# A nanobody against a STAS/SEC14 domain protein

One tryptophan stood out in this binding site, a broad ring on a helix with a glutamate about two turns farther along. The target was a STAS/SEC14 domain-containing protein from Pseudomonadaceae, possibly one domain of it, and the binder was a nanobody, numbered here sequentially along its chain. All structures and binding effects were computed estimates that only experiments could confirm.

Target sequence: MFHVTRIGDKRIDVDFSGKLDSNEMRFALDELMRKSEGITHGQMLFRVGDFDMPTLGAVGVELSRIPQMFRFMRRFDRCAVVCAKEWVRKASEIEGALIPGLTVRAFDQHQSTEAHDWLEGAL

Starting nanobody: QVQLVESGGGLVQPGGSLRLSCAASGFTISFYFMYWVRQAPGKGPEWLSHMAPDGSEKKYTDSVKGRFTISRDNAKNTLYLQMNSLKPDDTAVYYCVAKGFFGFVAPYWGQGTQVTVSS

Structure prediction before any mutation:
């Protein structure tokens, strides 16, 4: 499951769990782009539930979209990642540091309020 | 600098075994999805096996399932591929690939190691 919700002019929330195949990955990335139309200096909340590695077909879709997705993430100033898995939290912050202008901060599943406050404090 | 270096390739007879290593420097593999990919002459790349960063999930393509085993040693920052019951069709250049959690950062690729299975 990959669900994108537009919360206003500058905010999207993303919920991710389960296993994505090629079609689901295409739909997910298209929805991410569509729901974020017009956003600059945006805020993103990325909630990661239980997931499995995507299919190789889904990985292929993801890799084919890298230049587009790199430019897309630069529309956002802050991304909060909420996840129970420590390695996801660490990976998110490490990878986020590679995007100019974006700050990624990770929170565990019990810190959802702190994540929301951190995103809203940027406003 | 980020680098992946494969080693352990070579010439082996059908039915033989090889163990490939992929040593990483400039980053830690413990936060990356790791893949083995091979490319035979005149063919497109074949994604053989991959492994989640925390070791919780391993996958194999049907052509190598039961013969190849992916593993990692995070203390040595190294990925492995144990290849048993090798066949002439396994002849290829073998690559190690590290992919991050997000889909907006390009994967790291090694330079490859040649495996040749021949009488």
């Amino acid at each position: 499951m990959f669900h994108v919700t537009r919360i206003g002019d500058k905010r999207i929330d993303v919920d991710f769990s389960g296993k994505l195949d090629s079609n689901e990955m295409r739909f997910a990335l298209d929805e991410l782009m569509r729901k974020s139309e017009g956003i600059t200096h945006g805020q993103m909340l990325f909630r990661v539930g239980d997931f499995d590695m995507p299919t190789l077909g889904a990985v292929g879709v993801e890799l084919s979209r890298i230049p587009q997705m790199f430019r897309f993430m630069r529309r956002f100033d802050r991304c909060a990642v909420v996840c129970a898995k420590e390695w996801v939290r660490k990976a998110s912050e490490i990878e986020g540091a590679l995007i100019p202008g974006l700050t990624v901060r990770a929170f565990d599943q019990h810190q959802s309020t702190e994540a929301h406050d951190w995103l809203e404090g940027a406003l | 600098q980020v680098q992946l270096v494969e080693s352990g390739g070579g010439l082996v007879q059908p039915g033989g075994s090889l163990r490939l290593s992929c040593a990483a420097s400039g980053f830690t593999i413990s936060f990356y999805f790791m893949y083995w990919v091979r490319q035979a002459p005149g063919k497109g790349p074949e994604w053989l096996s991959h492994m989640a960063p925390d070791g919780s999930e391993k996958k194999y393509t049907d052509s190598v399932k039961g013969r190849f085993t992916i593993s990692r040693d995070n203390a040595k920052n190294t990925l492995y591929l144990q290849m048993n019951s090798l066949k002439p069709d396994d002849t290829a250049v073998y690559y190690c690939v590290a992919k991050g959690f997000f889909g907006f950062v390009a994967p790291y690729w090694g330079q490859g190691t040649q495996v040749t299975v021949s009488s």

That tryptophan, target W87, lay against the nanobody's CDR1 and CDR2 loops. CDR3 reached farther, placing F101 and F102 against the target's strands and hydrogen bonding to the glutamate, E95. A script chose the replacements, and each variant was built on and compared with the best so far, the working design.

## E to Q at position 57, K to G at position 99, F to L at position 102

With these replacements in CDR2 and CDR3, the variant was predicted to bind much more weakly. E57 had hydrogen bonded to the backbone of target M53, K99 had formed a salt bridge with target E62, and F102 had rested on target F46, S92 and E95. No reliable pose emerged, so the new contacts were unknown, and the starting design stayed.

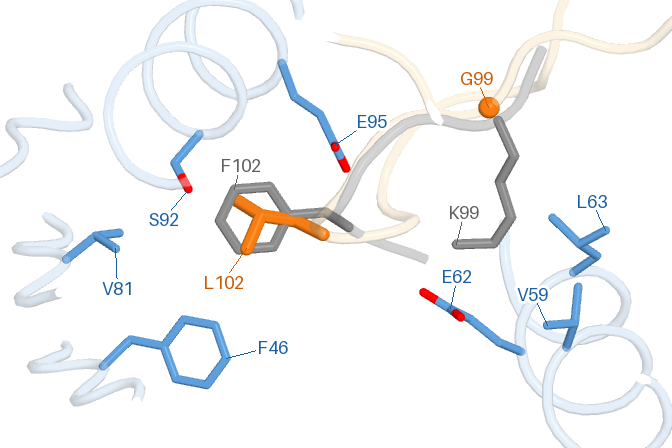
Replacements at 99 and 102 near target F46, E62 and E95, with old side chains gray, new ones orange and target residues blue. In every panel, a dashed line is a polar contact in that particular model; the text counts only contacts that most of the models share.

## A to N at position 52

Asparagine in this CDR2 position was predicted to bind more tightly, and it was carried forward. Like alanine, it touched target M53. Elsewhere, the binder's F104 and V105 gained contact with target E95, while its F31 left target A91. The local contacts offered no clear explanation.

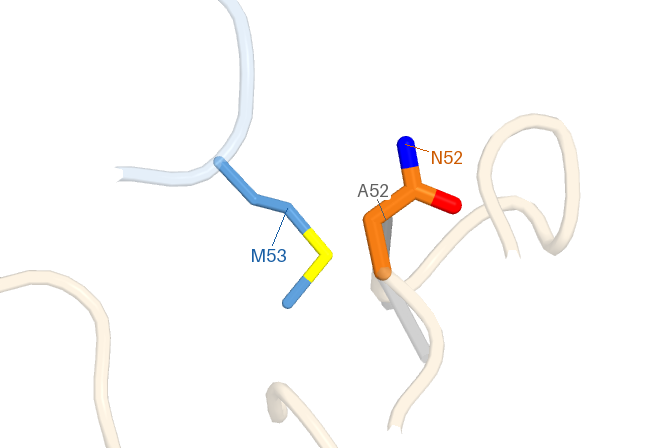
A to N at position 52, beside target M53.

## F to L at position 102

Leucine alone at this CDR3 position gave a variant predicted to bind more weakly, so phenylalanine stayed. Leucine kept the contacts with target F46, S92 and E95, including the backbone hydrogen bond to E95. Being smaller and nonaromatic, it may have filled the space against F46 less well.

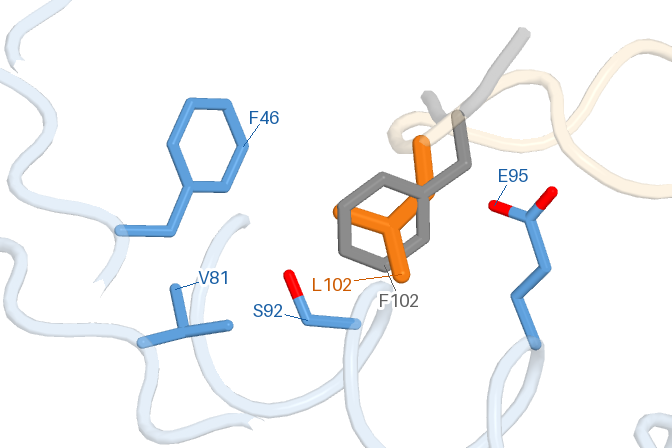
F to L at position 102, among target F46, V81, S92 and E95.

## F to N at position 33, G to L at position 100, A to E at position 106

Tighter binding was predicted for this combination in CDR1 and CDR3, which became the working design. N33 kept contact with target M53 but gave up W87. Where glycine had only grazed target E95, L100 lay against A91, I94 and E95, and E106 made fuller contact with target I66 than alanine had. Leucine covering a largely greasy helix face was a plausible gain, but no variant isolated any of these replacements.

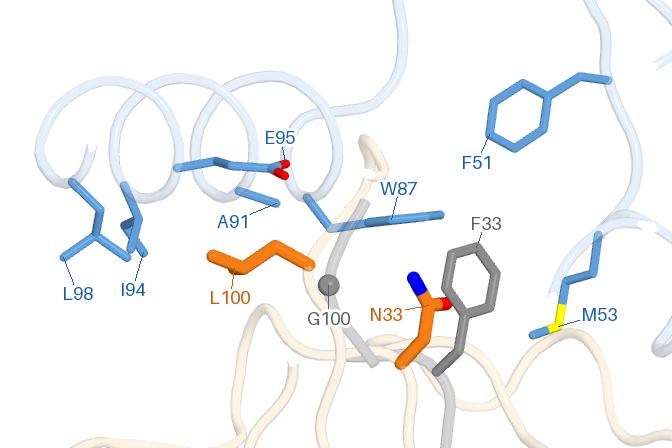
Replacements at 33 and 100, with target M53, W87, A91, I94 and E95.

## G to Y at position 103

With tyrosine here in CDR3, the nanobody was predicted to bind more tightly, and the replacement was kept. Glycine had offered a backbone hydrogen bond to target E62. Tyrosine instead settled against E62 and L63, probably burying helix surface that glycine could not cover. The binder's K59 also gained a hydrogen bond to the backbone of target M53, and its F101 regained a backbone bond to target E95.

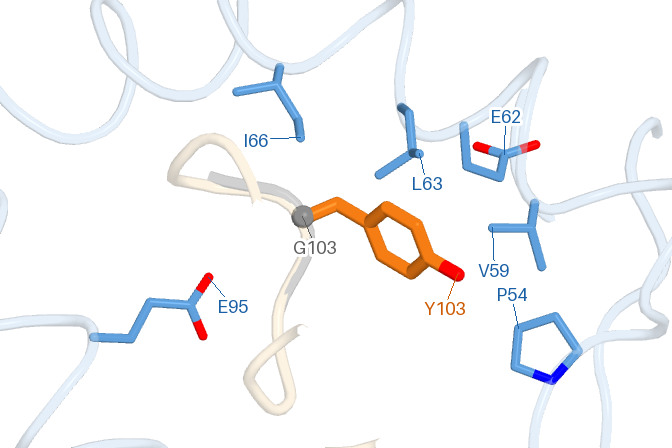
G to Y at position 103, near target V59, E62, L63 and I66.

## F to Y at position 31, F to L at position 102, V to T at position 105

Together these CDR1 and CDR3 replacements were predicted to bind more weakly, and they were dropped. Y31 retained the old ring's contacts along the target's W87 helix. L102 lost side-chain contact with target V81 and E95, while T105 gained hydrogen bonds to E95 but left target F70. The new bonds apparently did not offset the losses, and leucine at 102 had already been unfavorable alone.

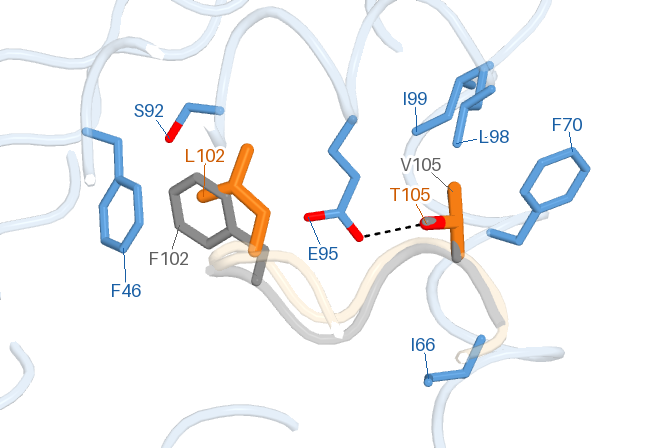
Replacements at 102 and 105, with target F46, F70, E95 and L98.

## N to R at position 33

Arginine in this CDR1 position was predicted to bind much more weakly, so asparagine remained. In the working design N33 now touched target W87, and arginine did too. However, the binder's Y35 left target L56, and its K59 and F101 lost their hydrogen bonds to target M53 and E95. A long, charged side chain may have unsettled this mostly nonpolar region.

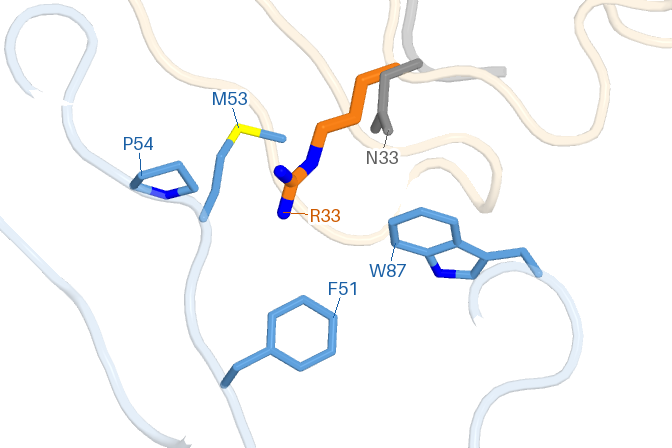
N to R at position 33, near target M53 and W87.

## F to Y at position 104

For tyrosine at this CDR3 position, the prediction was much weaker binding, and the working design stood. The ring still met target M69, M73, E95 and I99, but the backbone hydrogen bond to E95 disappeared. Methionines and isoleucine offer a hydroxyl little to bond with, which could explain the cost of so small an addition.

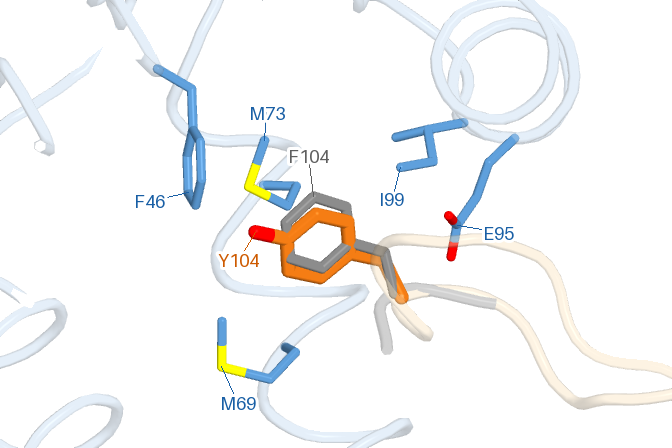
F to Y at position 104, among target M69, M73, E95 and I99.

## P to M at position 107

The variant with methionine late in CDR3 was predicted to bind much more weakly and was set aside. Both residues touched target L63, but the binder's Y35 and W47 lost target L56. Proline restricts the backbone, so it may have mattered more for the loop's shape than for its own contact.

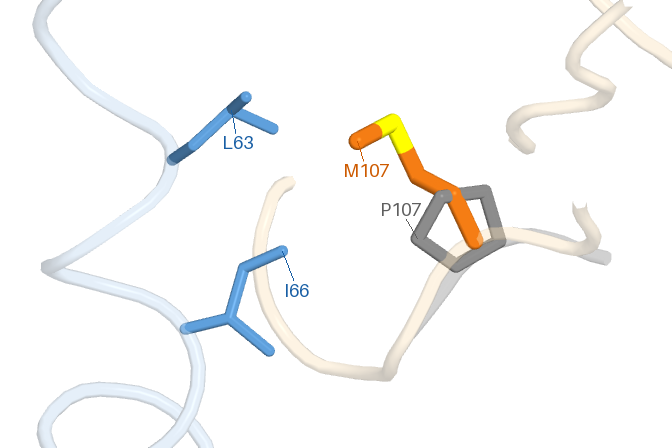
P to M at position 107, beside target L63 and I66.

## F to W at position 102

Tryptophan at this CDR3 position was predicted to bind about as tightly as phenylalanine, which stayed. It preserved the old contacts, reached target V48 and hydrogen bonded to target S92. Meanwhile the binder's F101 lost V48, so some of the gain may simply have been an exchange. The pocket seemed to accept either aromatic ring more readily than leucine.

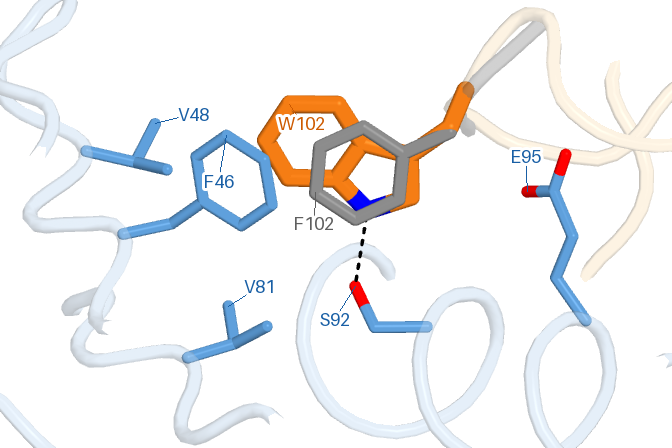
F to W at position 102, among target F46, V48, V81 and S92.

## F to L at position 31, N to R at position 33, F to T at position 104

This combination in CDR1 and CDR3 was predicted to bind more weakly and was not kept. L31 held target W87 and K90 but lost A91 and I94, and R33 touched target M53 instead of W87. T104 added a hydrogen bond to target E95 while losing M69 and I99. Curiously, the setback was smaller than with arginine alone, which the contacts did not explain.

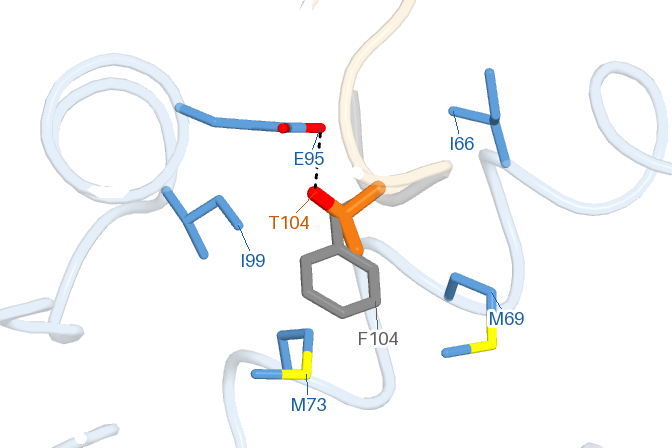
F to T at position 104, near target M69, M73, E95 and I99.

## F to K at position 31, Y to G at position 103, E to N at position 106

Much weaker binding was predicted for these CDR1 and CDR3 replacements, and none was retained. K31 kept only target I94, losing W87, K90 and A91. G103 traded the ring's contacts for a backbone hydrogen bond to target E62, and N106 merely brushed target I66. The binder's K99 regained its salt bridge with E62, apparently too little to offset the lost packing.

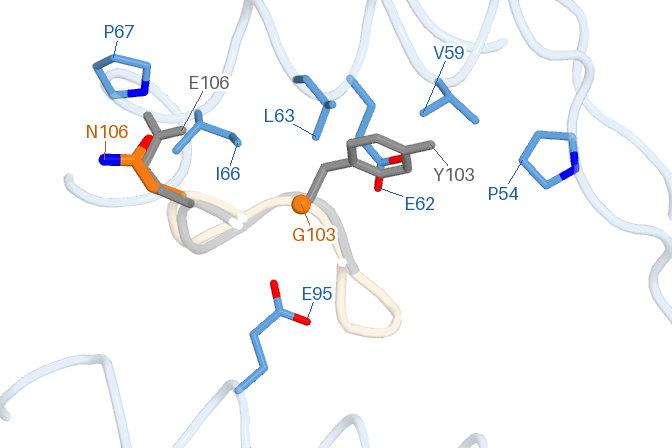
Replacements at 103 and 106, near target E62, L63 and I66.

## F to G at position 31, N to W at position 33, Y to G at position 103

With these changes to CDR1 and CDR3, the variant was predicted to bind much more weakly, leaving the working design unchanged. G31 only skimmed target A91, and G103 left target E62 and L63, bonding through its backbone to E95. W33 covered target M53 and W87, but a ring there evidently did not make up for those removed elsewhere.

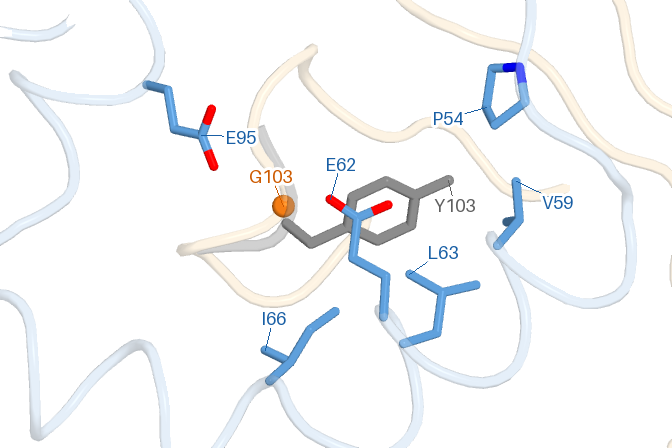
Y to G at position 103, near target E62, L63 and E95.

## Y to W at position 103

Tryptophan here in CDR3 was predicted to bind much more weakly, so tyrosine stayed. The larger ring left target E62 and L63 for F2, L29, F46 and M69, deeper in the fold. The binder's Y35 lost target L56, and its W47 lost target V59. Reaching inward may have disturbed the rest of the interface.

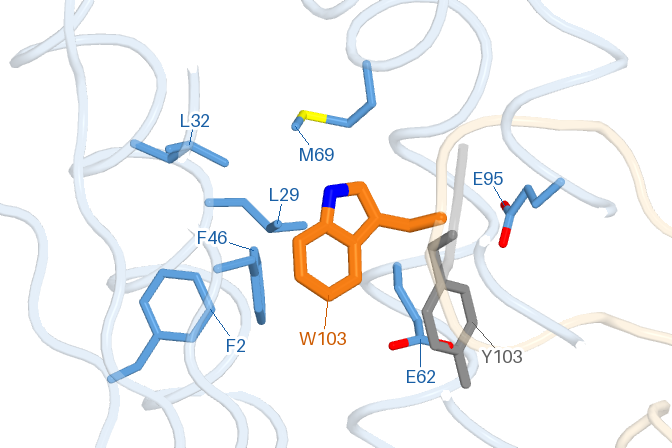
Y to W at position 103, with target F2, L29, F46, E62 and M69.

## K to M at position 59, L to W at position 100, F to K at position 104

These replacements in CDR2 and CDR3 were predicted to bind much more weakly and were discarded. No dependable pose was found, so any explanation was tentative. Methionine could not supply K59's side-chain hydrogen bond to target M53, tryptophan added bulk where L100 met target A91 and I94, and lysine put a charge where F104 met target M69 and M73.

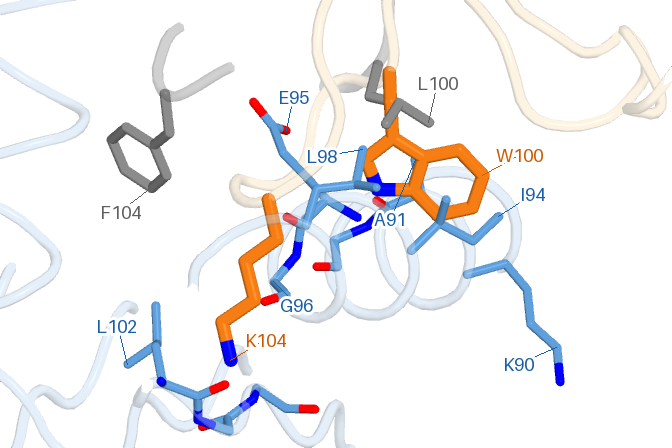
Replacements at 100 and 104, laid onto the earlier design's pose, near target A91, I94, E95 and L98.

## H to N at position 50, L to P at position 100, F to M at position 104

For this set in CDR2 and CDR3, the prediction was much weaker binding, and the working design remained. H50 had touched target M53, L100 the helix bearing target I94, and F104 target M69 and M73. The variant's pose was too uncertain to give new contacts. Proline might have distorted CDR3, but its effect could not be separated from the others.

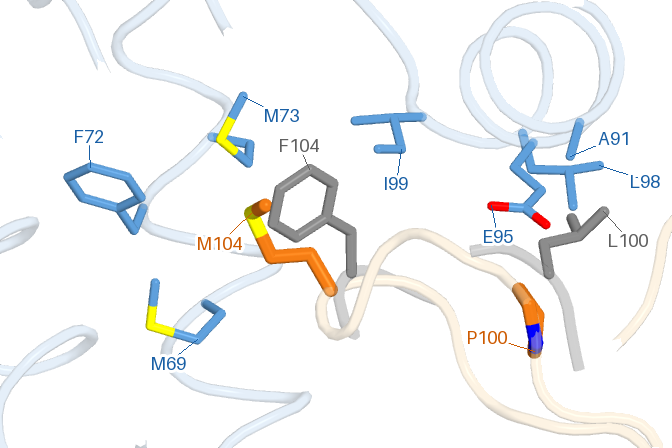
Replacements at 100 and 104, near target M69, M73, A91 and E95.

## Y to A at position 35

Alanine at this CDR1 position was predicted to bind much more weakly, and tyrosine was retained. The ring had rested on target L56 and V59, whereas alanine made no lasting contact. The binder's H50 picked up L56, but its K59 and F101 lost their hydrogen bonds. Removing the ring probably left a gap against this hydrophobic helix.

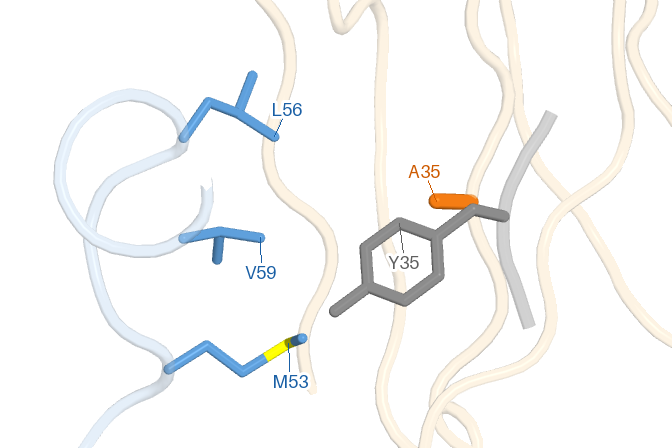
Y to A at position 35, near target M53, L56 and V59.

## The final design

The best design overall carried N33, N52, L100, Y103 and E106. It had a confidently modelled interface and was predicted to bind much more tightly than the starting nanobody.

Final nanobody: QVQLVESGGGLVQPGGSLRLSCAASGFTISFYNMYWVRQAPGKGPEWLSHMNPDGSEKKYTDSVKGRFTISRDNAKNTLYLQMNSLKPDDTAVYYCVAKLFFYFVEPYWGQGTQVTVSS

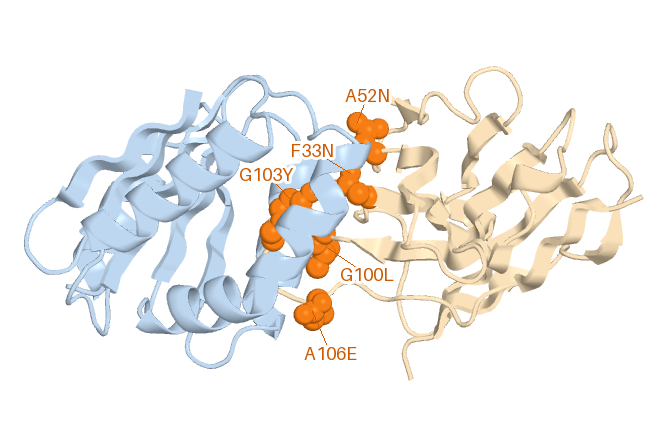
The final complex, with the target pale blue, the binder pale orange and side chains differing from the start as orange spheres.

## What this target wanted

The predictions favored a largely aromatic CDR3. Binder position 102 suited phenylalanine or tryptophan against target F46 and V81, position 103 suited tyrosine against target E62 and L63, and position 104 suited phenylalanine among target M69, M73 and I99. Backbone hydrogen bonds from this stretch met target E95, and F101, though never varied, lay against target F51 and W87.

Around that core, the predictions favored Y35 on target L56 and V59, proline at 107 and asparagine at 52. Support for F31 along the W87 helix, L100 against target I94 and E106 against target I66 came only from combined replacements.

They argued against arginine at 33, leucine at 102, glycine or tryptophan at 103, a hydroxyl on the ring at 104, and removing the ring at 35 or the proline at 107. Extra hydrogen bonds and a restored salt bridge did not rescue variants that gave up well-fitted hydrophobic contact.